Student: The target is a flavin reductase from Micromonosporaceae: MTSQIHVALRPLWLCRACAAPWPCANARLTLLAEYRDSHVALSIYLAGLLYDAVEDLYRLDPHNAPKPAALHERFLGWAAPRAPRPHPTD

The starting antibody Fv, with its heavy chain (HC) and light chain (LC) each numbered sequentially, is: VH: EVQLVQSGAEVKKPGASVKVSCKASGYTFTDHTMHWVRQAPGQGLEWIGGILPELGYAFYRRKFQGRVTMTADTSTSTVYMELSSLRSEDTAVYYCARNSDDSLAFEYWGQGTLVTVSS VL: DVQVTQSPSSLSASVGDRVTITCRSSESLDDEDGYTSLSWYLHKPGKAPQLLIYEISNRASGVPDRFSGSGSGTDFTLTISSLQPEDFATYYCQQGDILLYTFGQGTKVEIK

Modelled complex:
């Protein structure tokens, strides 16, 4: 089984491996695995990338760029903390 | 159940333009790029270009630069390809195609649109 | 641009035969950064092309296991282990980088 690494091509923010808008489904899974011990660190990292993506996409085409709220959902909506896990009885 | 449904066959004269549509369903339209591929009679498959519907940003094979325009309408989940200054060599079946979910391969294809350019 | 060239241009074979089609790229597709893909398609007249193999060796959904792909560098192979009557078609290899795709010229497989 061969799988290419799913990283963004700037300034379009397309996945180089599958041509979907980045982060694609595979990139999301990889990032969740890499950051499984810290959702806060993942959110901070993605917020930085969101800032870069807003700048890139609005410079390319300010009339047709996705709205900032849509980009926020694309970059961060899937990484938001889930409902807290039940506390262990310890 | 990704479906790509294209507009019907066209007959055009040399020098005219043609606009072919591809309506997508069964997935989130803005999550994927869309591509156009053609096959002229007796010839192989030829990639023309693609479009990122989220931005309306198109990219074309150099051969077609200046003659082709691709657009997307996110409200109808439809992409369009317009080819201008038609020649007899542009007679072909035109396909829209979408990447698979996790590769650059074209997994989903429209049914094809025959464009005939004749005097 | 990377070019891909198929061999042979056409062939005739009988049901049950093993068929091998090769695809050569003008540049190595071995990964400097891992972002070039090689795929194989089947195309019958009057039908849309059908994806058979992606990323060199992975079968697409619903593709029979008699189809397999292999290769590296500049040389890639599609193999049909036991040709069936429904396998007469033209086969294309395709190389893709995200913004530029190139198809081979095609290999027509005719059933004797």
């Amino acid at each position: 089984m061969t799988s290419q690494i799913h990283v963004a091509l700037r300034p379009l923010w397309l996945c180089r491996a599958c041509a979907a808008p980045w982060p694609c489904a595979n990139a999301r899974l990889t990032l969740l695995a890499e950051y499984r011990d810290s959702h806060v660190a993942l959110s901070i990292y993605l917020a930085g990338l969101l800032y870069d993506a807003v700048e890139d996409l609005y410079r390319l085409d300010p009339h047709n760029a996705p709205k900032p709220a849509a980009l926020h959902e694309r970059f961060l909506g899937w990484a938001a903390p889930r409902a807290p896990r039940p506390h262990p009885t310890d | 159940e990704v479906q790509l449904v294209q507009s019907g066959a066209e007959v055009k004269k040399p020098g005219a333009s043609v606009k072919v549509s591809c309506k997508a369903s069964g997935y989130t339209f803005t999550d994927h790029t869309m591509h156009w591929v053609r096959q002229a009679p007796g010839q192989g498959l030829e990639w023309i270009g693609g479009i990122l519907p989220e931005l309306g940003y198109a990219f074309y094979r150099r051969k077609f630069q200046g003659r082709v325009t691709m657009t997307a309408d996110t409200s109808t989940s439809t992409v369009y390809m317009e080819l201008s200054s038609l020649r007899s060599e542009d007679t072909a079946v035109y396909y829209c195609a979408r990447n698979s979910d996790d590769s650059l391969a074209f997994e989903y294809w429209g049914q094809g649109t025959l464009v005939t350019v004749s005097s | 641009d990377v070019q891909v060239t198929q061999s042979p241009s056409s062939l005739s074979a009988s049901v049950g035969d093993r068929v091998t089609i090769t695809c050569r790229s003008s540049e190595s597709l071995d990964d400097e950064d891992g972002y070039t893909s090689l795929s194989w398609y089947l195309h019958k007249p009057g039908k849309a092309p059908q994806l058979l193999i992606y990323e060199i060796s992975n079968r697409a959904s619903g593709v029979p296991d008699r189809f397999s792909g292999s290769g590296s560098g500049t040389d890639f192979t599609l193999t049909i282990s036991s040709l069936q009557p429904e396998d007469f078609a033209t086969y294309y290899c395709q190389q893709g980088d995200i913004l530029l795709y190139t198809f081979g010229q095609g290999t027509k497989v005719e059933i004797k």

Tutor: All structures and effects on binding here are a prediction model's presumably reasonable guesses, not measurements.

Student: What does LC I98→M do to complex formation with the target?

Tutor: Complex formation is predicted to be strongly disfavoured. In CDR-L3, I98 rests against a hydrophobic patch made of target L9, L14 and A19. The methionine mutant cannot be placed reliably on the target, but its longer, more flexible side chain may fit that patch poorly. The starting design remains the incumbent.

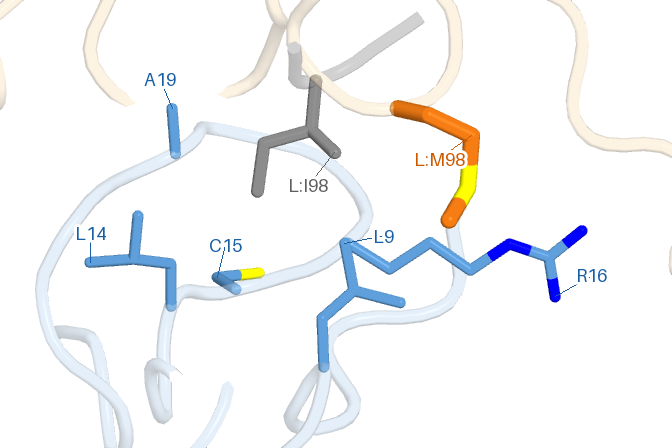
LC I98→M beside target L9, L14 and A19, with the old side chain in gray, the new one in orange and target residues in blue. Each close-up shows one of several predicted models, with close polar atoms joined by dashes; the text follows the consensus of the predictions, so the two can differ.

Student: Would the HC L104→I mutant bind better or worse than the incumbent?

Tutor: Worse, by prediction. L104, in CDR-H3, lies along target A17, C18 and A19, and its backbone hydrogen-bonds to that of A17. Isoleucine gives no dependable binding geometry. It branches closer to the main chain than leucine does, which could disturb that backbone pairing.

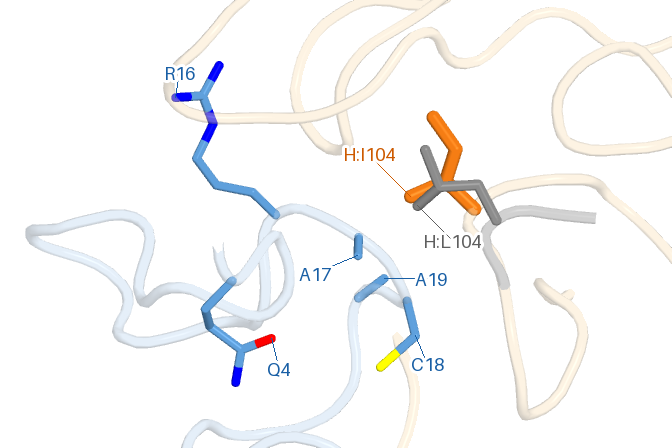
HC L104→I beside target A17, C18 and A19.

Student: Is binding lower or higher after LC G34→V?

Tutor: It is predicted to be lower. The backbone of G34, in CDR-L1, hydrogen-bonds to target Q4, while the mutant's placement is uncertain. Glycine can adopt backbone angles that valine resists, so the loop may need that freedom to present its bond.

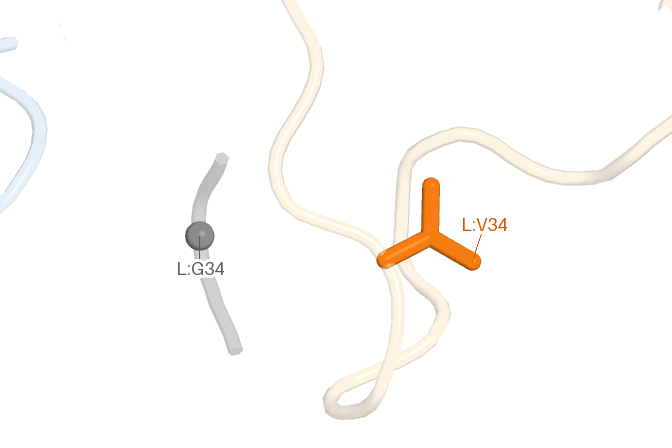
LC G34→V laid onto the incumbent's pose, with no target residue near enough to draw.

Student: Does HC D31→F improve binding, or is it a liability?

Tutor: It's a predicted liability. D31, in CDR-H1, only grazes target A20 and P21, and there is no trustworthy structure for the mutant complex. Such marginal contacts don't explain the loss.

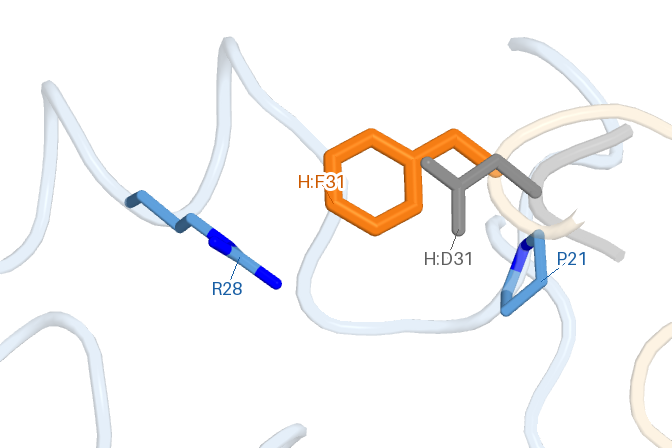
HC D31→F with target P21 and R28.

Student: What would you expect HC N99→F to do to binding strength, if anything?

Tutor: I would expect it to weaken binding greatly. N99, in CDR-H3, is in faint contact with target C18 and A19, and with phenylalanine no convincing complex emerges. Light contact need not mean spare room: a bulky ring might crowd the target or reshape the loop.

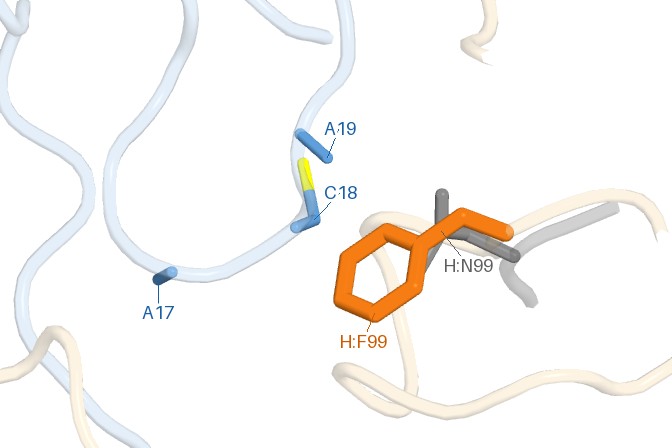
HC N99→F laid onto the incumbent's pose, near target A17, C18 and A19.

Student: Predict the effect of LC Y35→N on complex formation.

Tutor: It is predicted to leave complex formation about the same. Y35, in CDR-L1, leans on target I5, V7 and R16. Asparagine instead meets target Q4 and hydrogen-bonds to the backbone of I5, while LC D33 gains a salt bridge to target R16. The polar gains seem to offset the lost ring contacts. With no net advantage, the incumbent keeps tyrosine.

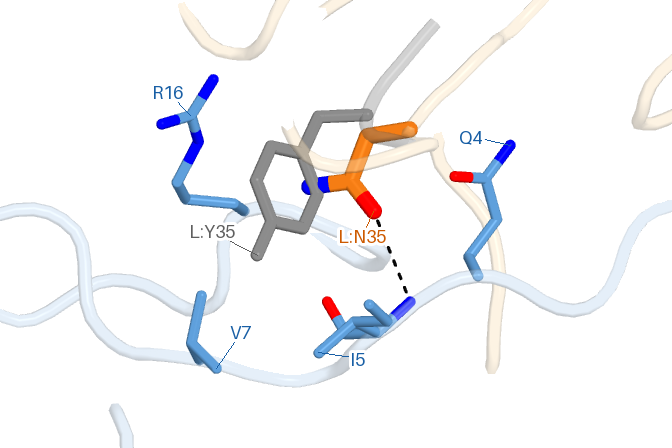
LC Y35→N among target Q4, I5, V7 and R16.

Student: Would LC I98→W bind better or worse than the incumbent?

Tutor: Far worse, the model predicts. Isoleucine's fit against target L9, L14 and A19 gives way to an ill-defined complex. Tryptophan and methionine are both hydrophobic, so that property is apparently not enough. Both reach farther than isoleucine, which suggests limited space.

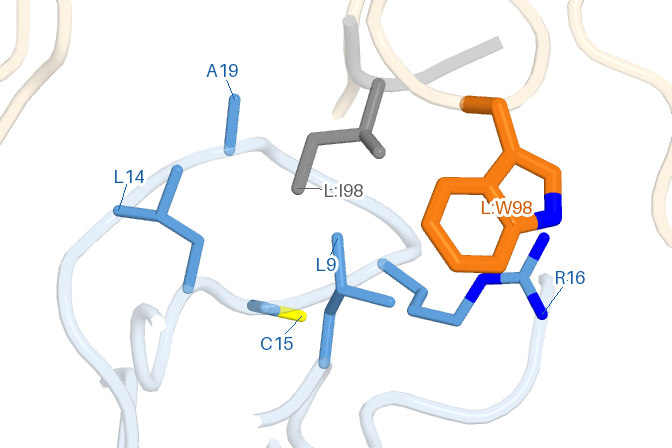
LC I98→W laid onto the incumbent's pose, by target L9, L14, R16 and A19.

Student: Is binding lower or higher after HC S103→D?

Tutor: Much lower in the prediction. S103, in CDR-H3, just brushes target A17 and C18, and the mutant has no reliable placement. Neither target residue offers a positive charge, so aspartate might lose contact with water without gaining a partner.

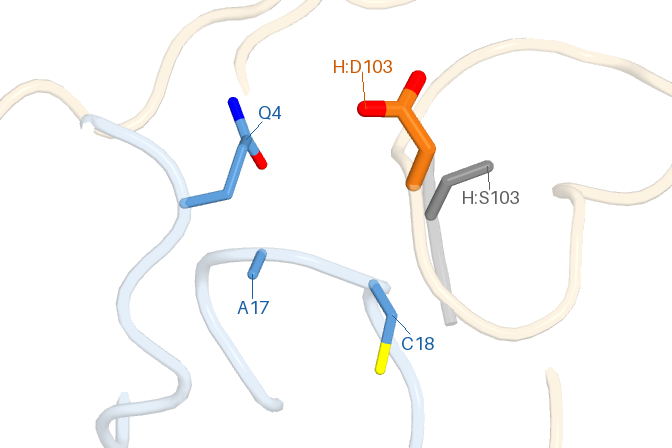
HC S103→D near target Q4, A17 and C18.

Student: Is LC G34→D an improvement or a liability?

Tutor: A liability, as modelled. Glycine's backbone bond to target Q4 can no longer be confirmed, because the mutant's position is unclear. Since a charged and a hydrophobic replacement both lose, the likely trouble is having a side chain here at all.

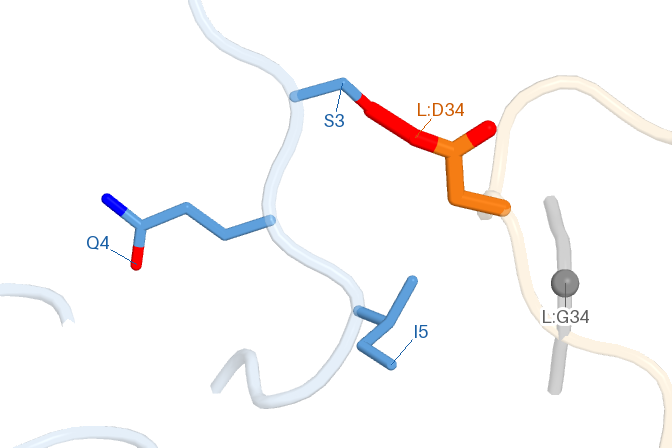
LC G34→D next to target S3, Q4 and I5.

Student: What do you expect HC L104→F to do to the strength of binding?

Tutor: Probably weaken it, going by the prediction. Leucine fits along target A17 through A19, whereas phenylalanine leaves the arrangement unresolved. Its broad, rigid ring may keep the two backbones from pairing comfortably.

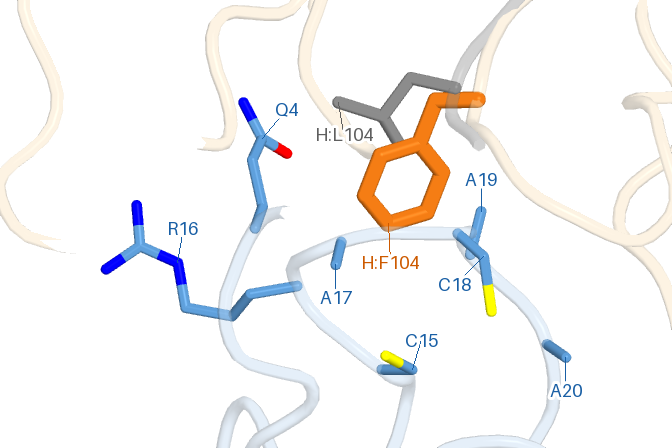
HC L104→F laid onto the incumbent's pose, along target C15 through A20.

Student: How does HC L104→G affect complex formation?

Tutor: Complex formation is predicted to be disfavoured. Glycine could in principle keep the backbone bond to target A17, but it has no side chain to cover A17 through A19, and no firm pose results. With isoleucine and phenylalanine also losing, both the size and the shape of leucine appear to matter.

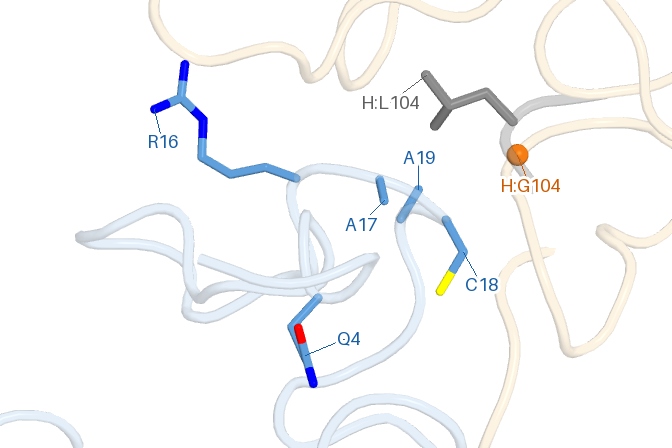
HC L104→G opposite target A17, C18 and A19.

Student: Would the LC I98→V mutant bind better or worse than the incumbent?

Tutor: It is predicted to bind better. Valine keeps isoleucine's contacts with target L9, L14 and A19 and adds R16. It has the same branching next to the backbone but is one carbon smaller, which may let CDR-L3 settle closer. That agrees with the losses for methionine and tryptophan. This mutant becomes the incumbent.

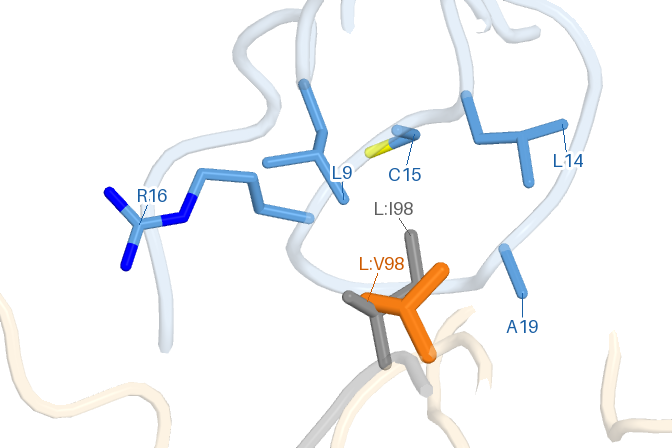
LC I98→V with target L9, L14, R16 and A19.

Student: Is binding lower or higher after HC T33→F?

Tutor: Computed binding is far lower. T33, in CDR-H1, hydrogen-bonds to the backbone of target A19, and the mutant cannot be positioned with confidence. Phenylalanine removes the hydroxyl and adds considerable bulk, and either could be responsible.

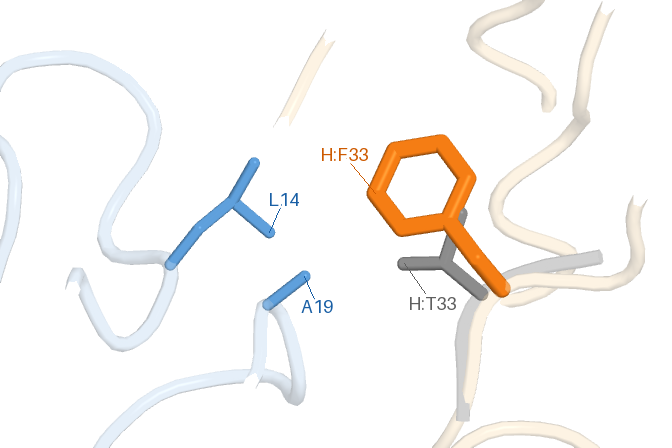
HC T33→F near target L14 and A19.

Student: Does LC E55→I improve binding, or is it a liability?

Tutor: Neither; it's predicted to be neutral. E55, in CDR-L2, skims target S3 and Q4, and isoleucine makes fuller contact with Q4. A hydrophobic group meeting a polar residue near the target's N-terminus plausibly earns little. The change is not carried forward.

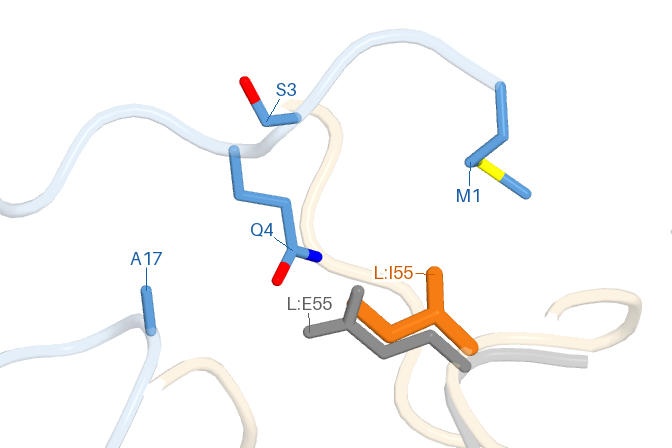
LC E55→I by target S3 and Q4.

Student: What would HC E54→D do to binding strength, if anything?

Tutor: It is expected to weaken it. E54, in CDR-H2, both lies against target R74 and forms a salt bridge with it. Aspartate keeps the bridge but loses the packing, and a backbone hydrogen bond from LC T36 to target Q4 disappears too. Charge alone seems insufficient: glutamate's extra methylene may let it reach the arginine without shifting the rest of the interface.

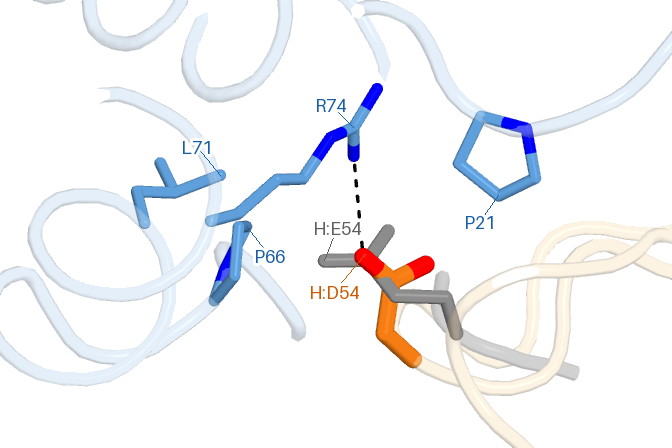
HC E54→D with target P66, L71 and R74.

Student: Predict what HC L52→I does to complex formation.

Tutor: Complex formation is predicted to be favoured. L52, in CDR-H2, touches target L14 and P21, while isoleucine retains only L14. The contacts therefore don't explain the gain, though the different branching might steady the loop. The new incumbent carries HC I52 along with LC V98.

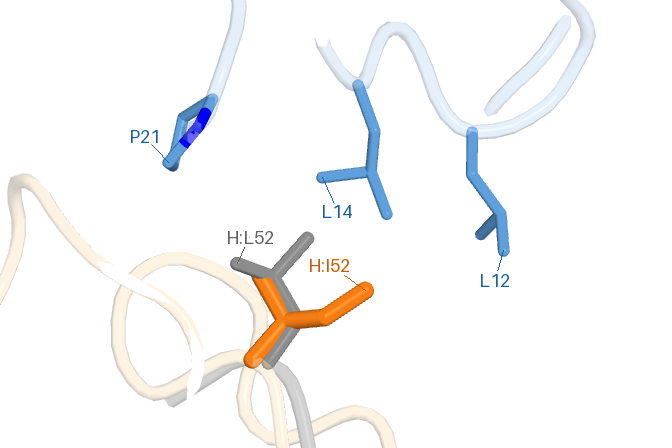
HC L52→I beside target L12, L14 and P21.

Student: Would LC Y101→F bind better or worse than the incumbent?

Tutor: Far worse, according to the prediction. Y101, in CDR-L3, only just reaches target A19, and phenylalanine makes no consistent contact with the target. So faint a contact hardly explains so large a loss. The two residues differ only by a hydroxyl, which may help hold the antibody's own loops in shape.

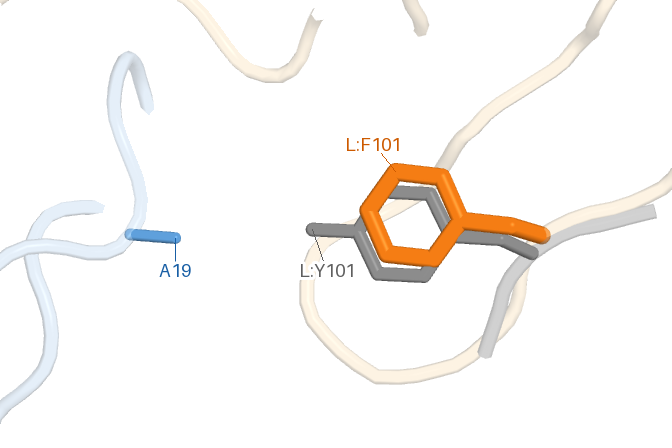
LC Y101→F near target A19.

Student: Is binding lower or higher after HC L55→W?

Tutor: It is predicted to be higher. L55, in CDR-H2, contacts target L57 and P66. Tryptophan keeps these and extends to target L12, N64 and A65. Its large, flat ring seems to span a surface that leucine only partly covers, linking the target's L12 loop to the helix bearing L57 and the loop beyond it. The change is kept.

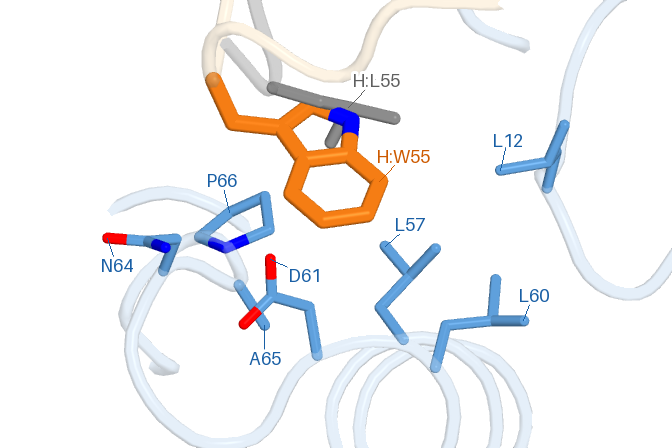
HC L55→W among target L12, L57, N64, A65 and P66.

Student: Which design comes out best overall?

Tutor: The one combining LC I98→V, HC L52→I and HC L55→W. It is predicted to bind far better than the starting design, and its interface is modelled with confidence. Its sequence is: VH: EVQLVQSGAEVKKPGASVKVSCKASGYTFTDHTMHWVRQAPGQGLEWIGGIIPEWGYAFYRRKFQGRVTMTADTSTSTVYMELSSLRSEDTAVYYCARNSDDSLAFEYWGQGTLVTVSS VL: DVQVTQSPSSLSASVGDRVTITCRSSESLDDEDGYTSLSWYLHKPGKAPQLLIYEISNRASGVPDRFSGSGSGTDFTLTISSLQPEDFATYYCQQGDVLLYTFGQGTKVEIK

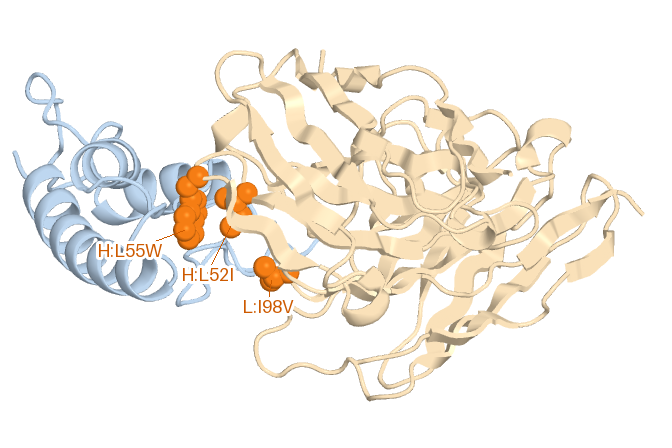
The whole final complex, with the target in pale blue, the binder in pale orange and the side chains of LC V98, HC I52 and HC W55 as orange spheres.

Student: What does this target want from a binder?

Tutor: The predictions favour a close fit around the target loop that runs from L9 to A19. HC 104 does best as leucine, covering target A17 through A19 while the backbones pair. LC 98 prefers a small, branched hydrophobic residue, valine, against target L9, L14, R16 and A19. Threonine at HC 33 supplies a hydrogen bond to the backbone of target A19, and isoleucine suits HC 52 beside target L14. HC Y57 and LC L99 both rest on target L12, though no mutant tests them.

Away from that loop, the predictions reward a large aromatic ring at HC 55, over target L57 and N64 through P66, and glutamate rather than aspartate at HC 54, opposite target R74. Along the target's N-terminal stretch they favour glycine at LC 34, whereas LC 35 tolerates asparagine and LC 55 tolerates isoleucine.

They argue against longer side chains at LC 98, phenylalanine at HC 31, 33, 99 or 104, aspartate at HC 103 and removing the hydroxyl of LC Y101. Several of those positions scarcely meet the target, so a light contact is no sign that a residue is free to change.